# Varying a nanobody against an enoyl-CoA hydratase

An aspartate juts from a helix on an alphaproteobacterial enoyl-CoA hydratase, placing a negative charge beside a flat stretch rich in glycine and alanine. A second aspartate lies on a nearby strand, and a lysine sits on a loop. This is the site for a ranked series of nanobody variants. All structures and outcomes here come from computation, not measurement.

Target sequence: MQEQKLYGRRDGAVGHLVFNNPAKLNAVSLDMWDSFVSILKDFDADPEIRCLVVSGAGGKAFVSGADISKFESERANAEAQVRYDAISKEGYESLYNFSKPTIAKITGYCIGGGMNLAACCDLRYSNEGARFGVPAAKLGLGYGFLRIERFSRIVGLPRAMEFLFTAKQYSSKEAYDMGLVHGVAADAELDAMVDGITGAIAQNAPLTIALAKAAAREIAKPESKQDHKKLEKMAVACFDSEDFKEGRRAFMEKRKPMFKGR

Starting nanobody: QLQLVESGGGLVQAGGSMRLSCAASGTGNLGYMGWHRQAPGKQRELVAKIRGGSPTYDDSVKGRFTISRDNTKNTVYLQMNSLKVEDTAVYYCAAFDYVTTFRLYWGQGTQVTVSS

Backbone model:
């Protein structure tokens, strides 16, 4: 049976998207982006899925950037680089615009494209051995405006500039201190910590969470482009939901609510 | 602070059964409770978990182990049937405090020894 370089799996209400090229530190090649987008569409459409975890197999890397063995065929000149950028951008945008909560579970190297994947997620947790970096300046590679904008919203513009100007790698402790990751765990404990986080998300009302994430996406837009009518419709859907009735009932009965997303 | 106390471990013959209990002190909405184990010379690994009322099992214990949870007592159980020598390990309870600290907690562990 052929091992897939990228696959999805379900764990109750949690969808997992796994980079599985550990021999190459889970570097991403162009041929992986179609599967990436397809898996995300499947999870987004599945009403039983409450959130997404993105991870890398093998314990040594989350994602270490582009697959260097493919550099000459995928990025050999300006025209090839433009095509590469268009295809990879579609992938990153599908993750950024995923309608449900996304969690990057980061083990080991989170480098280049890995940093952009992590920045496209809502939440980030790592093991103690994780390393973070954007080596674009060491390669002479131009780093795109959207990547810089998203990264700077997480760590602030001055920290983002240090990442980009120096191209240094940062430890998990440094990443935590600057706000890049929400938490750090020992190797043997990271999975359980993320399971706790996703368990908390899965217990809460999905329509309320979807509204919060949609609002966050509108906040990131210029005011003139914000879709407040969409947010108002989503808020009304929460008030009219069976979940809101259940939430009120459970509160009065001093029990845990059972939310169904409708 | 949340404290987890495991009980029920000990020595059992291969093919036998054992039930582990883990009581969580304190109140709160625990969104995750689970059992992990650590065999000599190995990393701690998941055995079974309950998240959102849904149990999940490691493949090595499916059909033999059952995790269950009593929310009124904040207690999680692991029923272990058809025990094998390979199940010998220290078993740790884990729980995520969703309400107060938003942190993962571990118990002290309980030894399970399966003799041939």

Each chain is numbered sequentially, without an antibody numbering scheme. The target's helix aspartate is Asp195, its partner on the strand is Asp11, and the lysine is Lys256. The nanobody meets them mainly through its binding loops, or CDRs.

Each candidate makes two mutations in the reference, the best nanobody so far.

## Asparagine 29 to aspartate, glycine 52 to alanine

This candidate ranks higher than the start and becomes the reference. In CDR1, Asn29 hydrogen-bonds to target Lys256, whereas the similarly sized but negative Asp29 forms a salt bridge. That pairing plausibly helps, though Ala52 in CDR2, which like the glycine has no steady contact, may contribute.

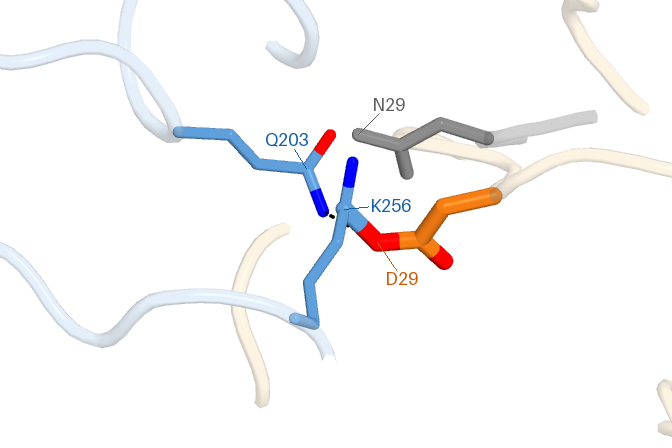
Asparagine 29 to aspartate near target Gln203 and Lys256, with the old side chain gray, the new one orange and target residues blue. Each close-up shows one of several predicted models, with close polar atoms joined by dashes; the text goes by what most predictions agree on, which may be fewer bonds.

## Arginine 51 to histidine, serine 54 to glutamine

The modelled interaction gets stronger, and both CDR2 mutations carry forward. Arg51's salt bridges to target Asp11 and Asp195 disappear, but the compact His51 hydrogen-bonds to Thr198 and the backbone of Asp195 and Gly199. Binder Ala52 now rests against target Ala202. A snugger fit along the helix may offset the lost charge; Gln54 has no lasting contact to explain the gain.

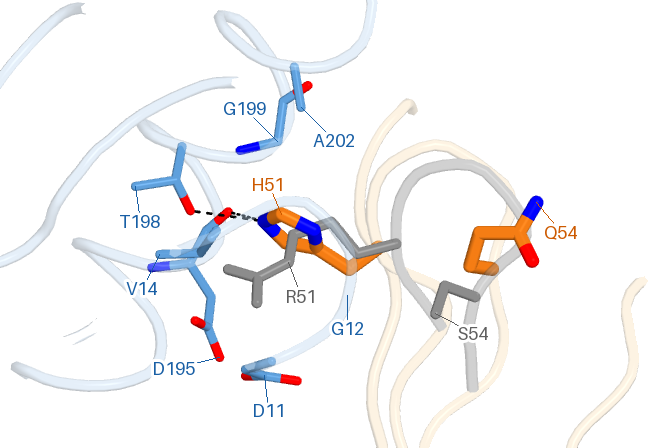
Arginine 51 to histidine and serine 54 to glutamine, near target Asp11, Asp195 and Thr198.

## Leucine 30 to threonine, lysine 49 to asparagine

This pair ranks far lower and cannot be placed reliably on the target. In the reference, Leu30's backbone hydrogen-bonds to target Lys256, and Lys49 in CDR2 bridges both aspartates. A short, neutral asparagine probably cannot replace that lysine.

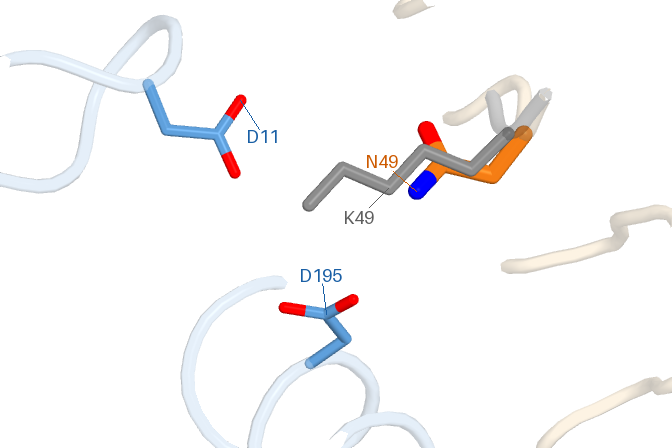
Lysine 49 to asparagine, overlaid on the reference pose beside target Asp11 and Asp195.

## Histidine 51 to valine, threonine 56 to serine

The modelled interaction gets weaker. Val51 still touches target Asp195, but its nonpolar side chain loses histidine's hydrogen bonds to the helix, a likely cost. Ser56 in CDR2, like the threonine, only grazes target Asp11.

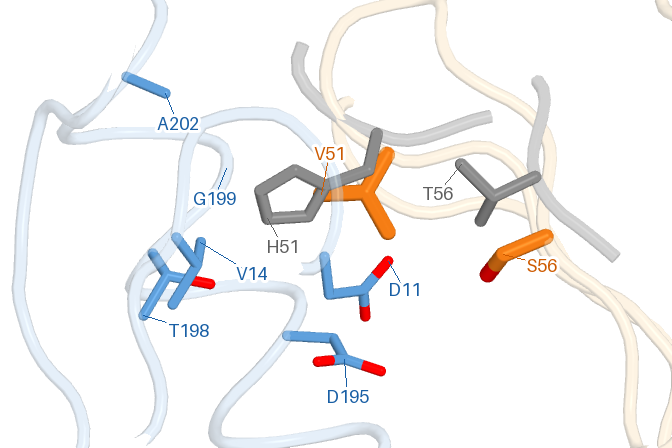
Histidine 51 to valine and threonine 56 to serine, near target Asp11 and Asp195.

## Glycine 31 to proline, glutamine 54 to serine

The candidate ranks far lower. Gly31 in CDR1 hardly meets the target, while Pro31 presses against its Gly199, Ala200 and Gln203. Neither residue at position 54 holds a contact. The contacts do not explain the drop, though proline may strain the loop.

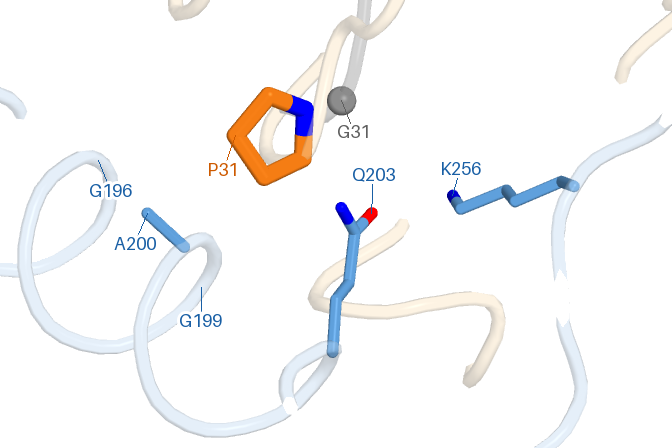
Glycine 31 to proline, near target Gly199, Ala200 and Gln203.

## Histidine 51 to arginine, threonine 56 to serine

This combination ranks higher and becomes the reference. Arg51 trades histidine's bonds to the helix backbone for salt bridges to both target aspartates, while Ser56 remains marginal. Binder Gln54 now hydrogen-bonds to the backbone of target Ala13. Arginine's earlier neighbor was Ser54, so the changed surroundings may explain why its return is favored.

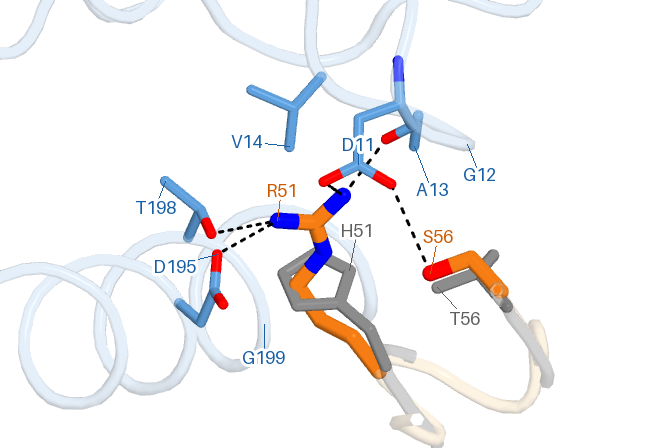
Histidine 51 to arginine and threonine 56 to serine, near target Asp11, Ala13 and Asp195.

## Arginine 51 to valine, glutamine 54 to serine

Here the modelled interaction gets much weaker. Val51 gives up both salt bridges and merely brushes the helix, and Ser54 loses the bond to target Ala13. Shortening both side chains appears to strip CDR2 of much of its polar network.

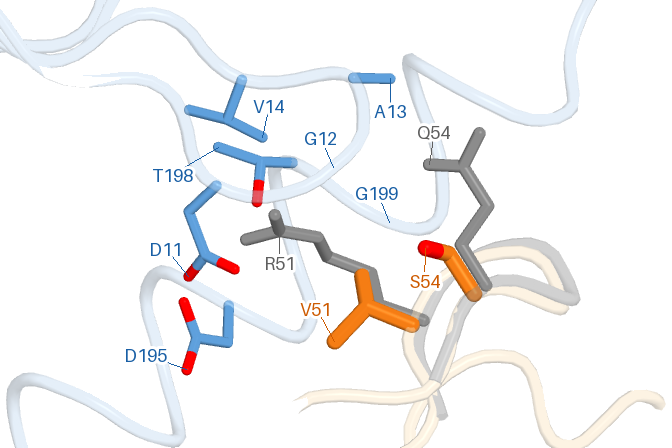
Arginine 51 to valine and glutamine 54 to serine, near target Asp11, Ala13 and Asp195.

## Tyrosine 32 to arginine, glutamine 54 to serine

The result ranks far lower, with no dependable binding arrangement. In the reference, Tyr32 of CDR1 lies against target Asp195 and Gly196. A flexible arginine may cover that flat patch poorly despite its complementary charge, but Gln54 is lost too.

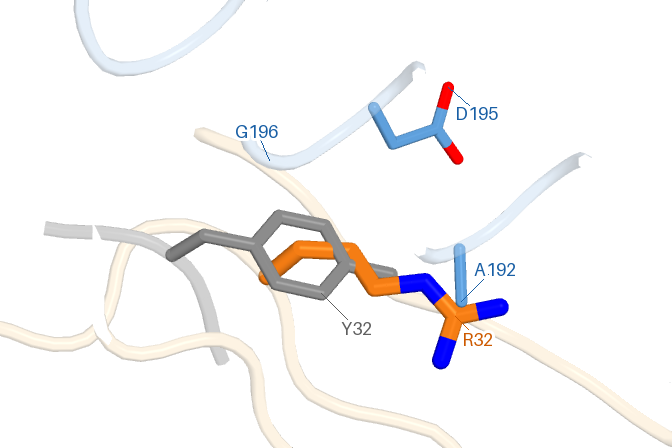
Tyrosine 32 to arginine, near target Asp195 and Gly196.

## Glutamine 54 to serine, phenylalanine 102 to proline

A much weaker modelled interaction follows. Phe102 in CDR3 covers the target's nonpolar Ile197 and Ala200, whereas proline makes no stable contact. Binder Tyr98 also loses some packing, suggesting a reshaped loop, and Ser54 again lacks the bond to target Ala13.

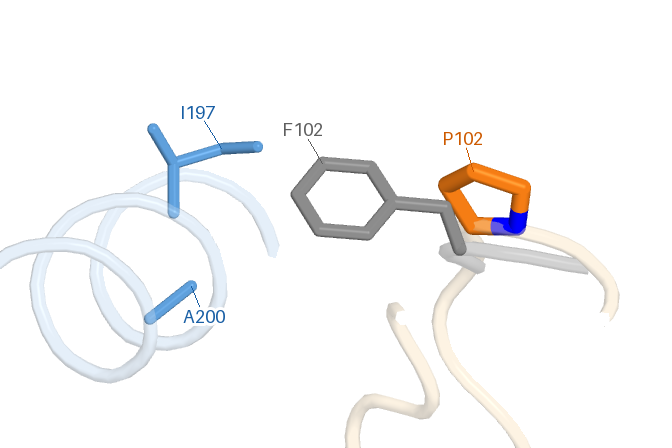
Phenylalanine 102 to proline, near target Ile197 and Ala200.

## Lysine 49 to tyrosine, phenylalanine 96 to asparagine

This candidate ranks far below the reference, and its placement is uncertain. It removes both a positive charge facing the aspartates and a CDR3 ring resting on target Met193, Gly196 and Ile197. Either loss could account for the fall.

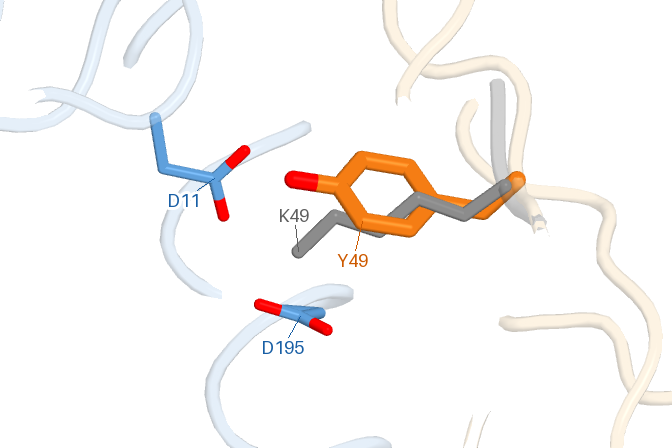
Lysine 49 to tyrosine, overlaid on the reference pose beside target Asp11 and Asp195.

## Glycine 31 to proline, arginine 51 to valine

The modelled interaction weakens sharply. Pro31 adds contact with target Gly199 and Ala200, but Val51 reduces arginine's network to packing against Asp195. The added nonpolar contact seems a poor exchange for salt bridges and hydrogen bonds.

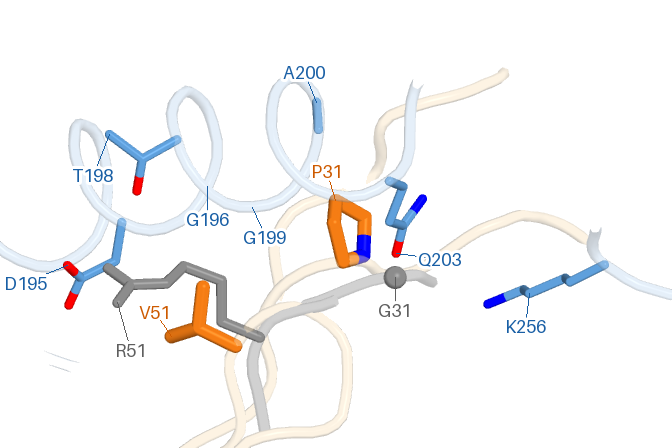
Glycine 31 to proline and arginine 51 to valine, near target Asp195, Gly199 and Ala200.

## Alanine 52 to valine, leucine 104 to phenylalanine

These mutations rank far lower and yield no trustworthy complex. In the reference, Ala52 meets target Ala202, and Leu104 in CDR3 meets target Ala192. Both replacements stay hydrophobic but add bulk, so crowding is a possible cause.

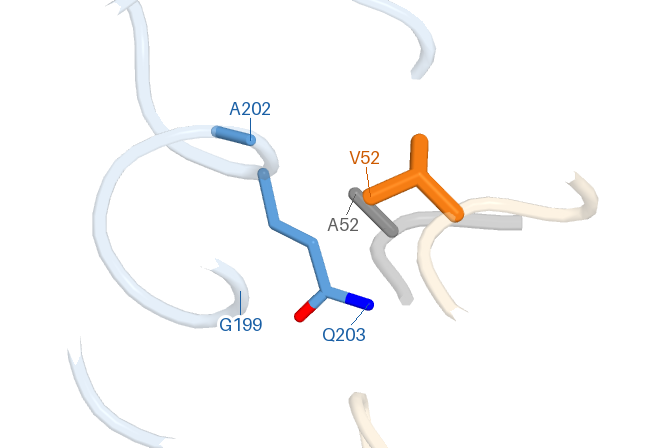
Alanine 52 to valine, near target Gly199, Ala202 and Gln203.

## Aspartate 29 to glutamine, arginine 51 to leucine

The modelled interaction is much weaker. Gln29 loses the salt bridge to target Lys256 and the hydrogen bond to Gln203. Leu51 still lies against the helix but cannot pair with the aspartates. Losing complementary charge in two loops is the likely explanation.

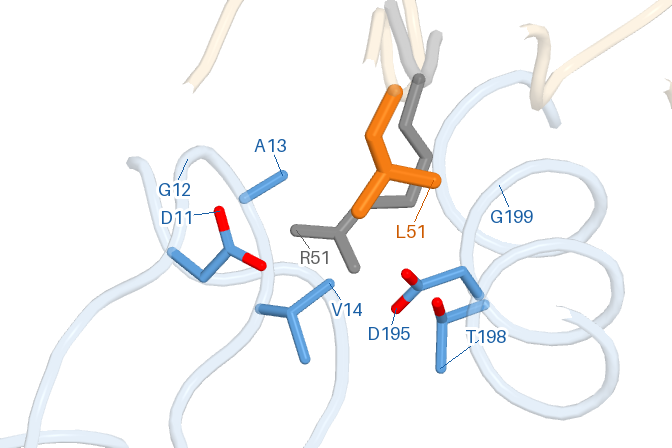
Arginine 51 to leucine, near target Asp11, Asp195 and Gly199.

## Tyrosine 32 to glutamate, phenylalanine 96 to tyrosine

This variant ranks far lower, without a convincing position on the target. Glu32 would replace a ring with a negative charge beside target Asp195, and Tyr96 would bring a hydroxyl toward the target's nonpolar Met193 and Ile197. Either could be unfavorable.

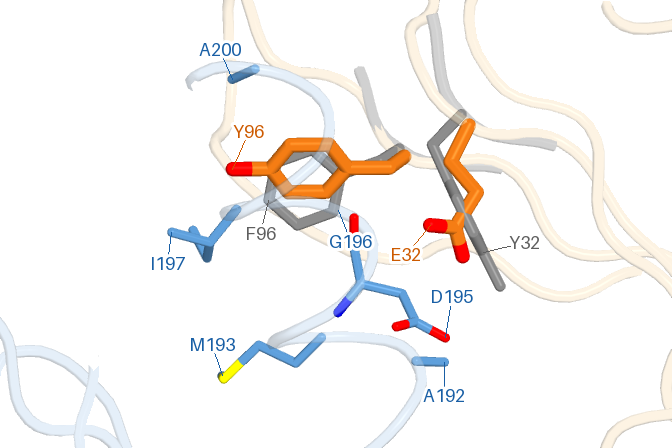
Tyrosine 32 to glutamate and phenylalanine 96 to tyrosine, overlaid on the reference pose near target Asp195 and Ile197.

## Arginine 51 to serine, alanine 52 to isoleucine

The pair greatly weakens the modelled interaction. Ser51 keeps none of arginine's contacts, probably because it is too short. The bulkier Ile52 meets target Gln203 instead of Ala202, and binder Gln54 loses its bond to target Ala13.

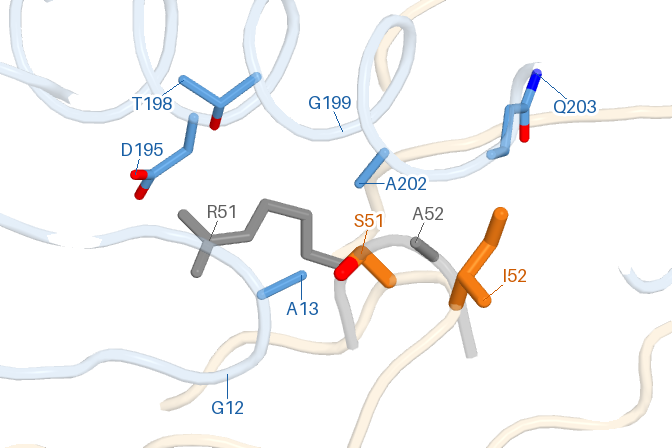
Arginine 51 to serine and alanine 52 to isoleucine, near target Asp195, Ala202 and Gln203.

## Glycine 28 to aspartate, tyrosine 32 to arginine

The candidate ranks far lower, and how it would sit is unclear. Gly28 in CDR1 has no steady contact to lose, so suspicion falls on removing Tyr32's ring from the helix, although replacing a glycine can also alter a loop.

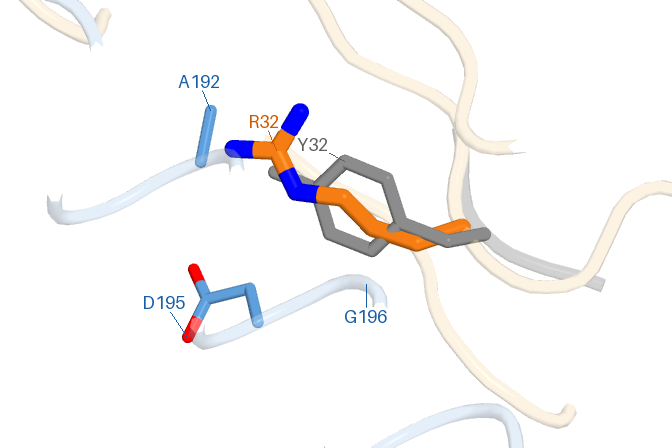
Tyrosine 32 to arginine, near target Ala192, Asp195 and Gly196.

## The highest-ranked design

The best design carries Asp29, Ala52, Gln54 and Ser56, with arginine back at position 51. It ranks far higher than the start, and its interface is predicted with confidence.

Final nanobody: QLQLVESGGGLVQAGGSMRLSCAASGTGDLGYMGWHRQAPGKQRELVAKIRAGQPSYDDSVKGRFTISRDNTKNTVYLQMNSLKVEDTAVYYCAAFDYVTTFRLYWGQGTQVTVSS

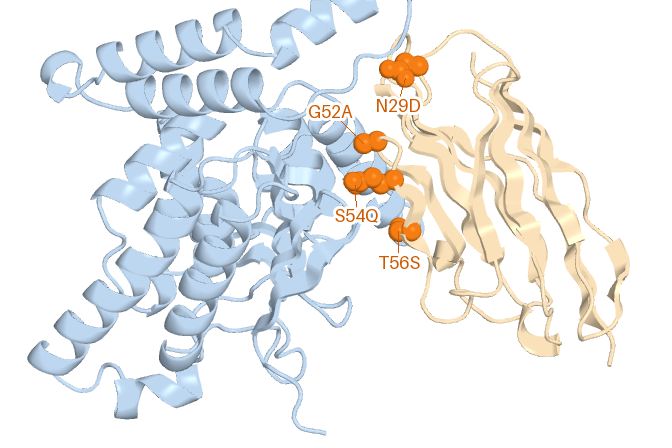
The final complex, with the target pale blue, the binder pale orange and side chains that differ from the start as orange spheres.

## What this target wants from a binder

Because the mutations come in pairs, preferences at single positions are inferences. The predictions favor long, positive side chains at binder positions 49 and 51, facing target Asp11 and Asp195, and an aspartate at 29, facing target Lys256. Histidine is a workable alternative at 51, apparently through hydrogen bonding. Alongside Arg51, glutamine at 54 reaches the target's backbone.

Along the helix, the predictions favor aromatic rings at binder positions 32, 96 and 102, with Tyr98 and framework Trp106 adding contacts that no candidate tests. Alanine at 52 and leucine at 104 suit the target alanines they face.

They disfavor valine, leucine or serine at 51, a neutral residue at 49, a charge at 32, polar groups at 96, proline at 31 or 102, and extra bulk at 52 or 104.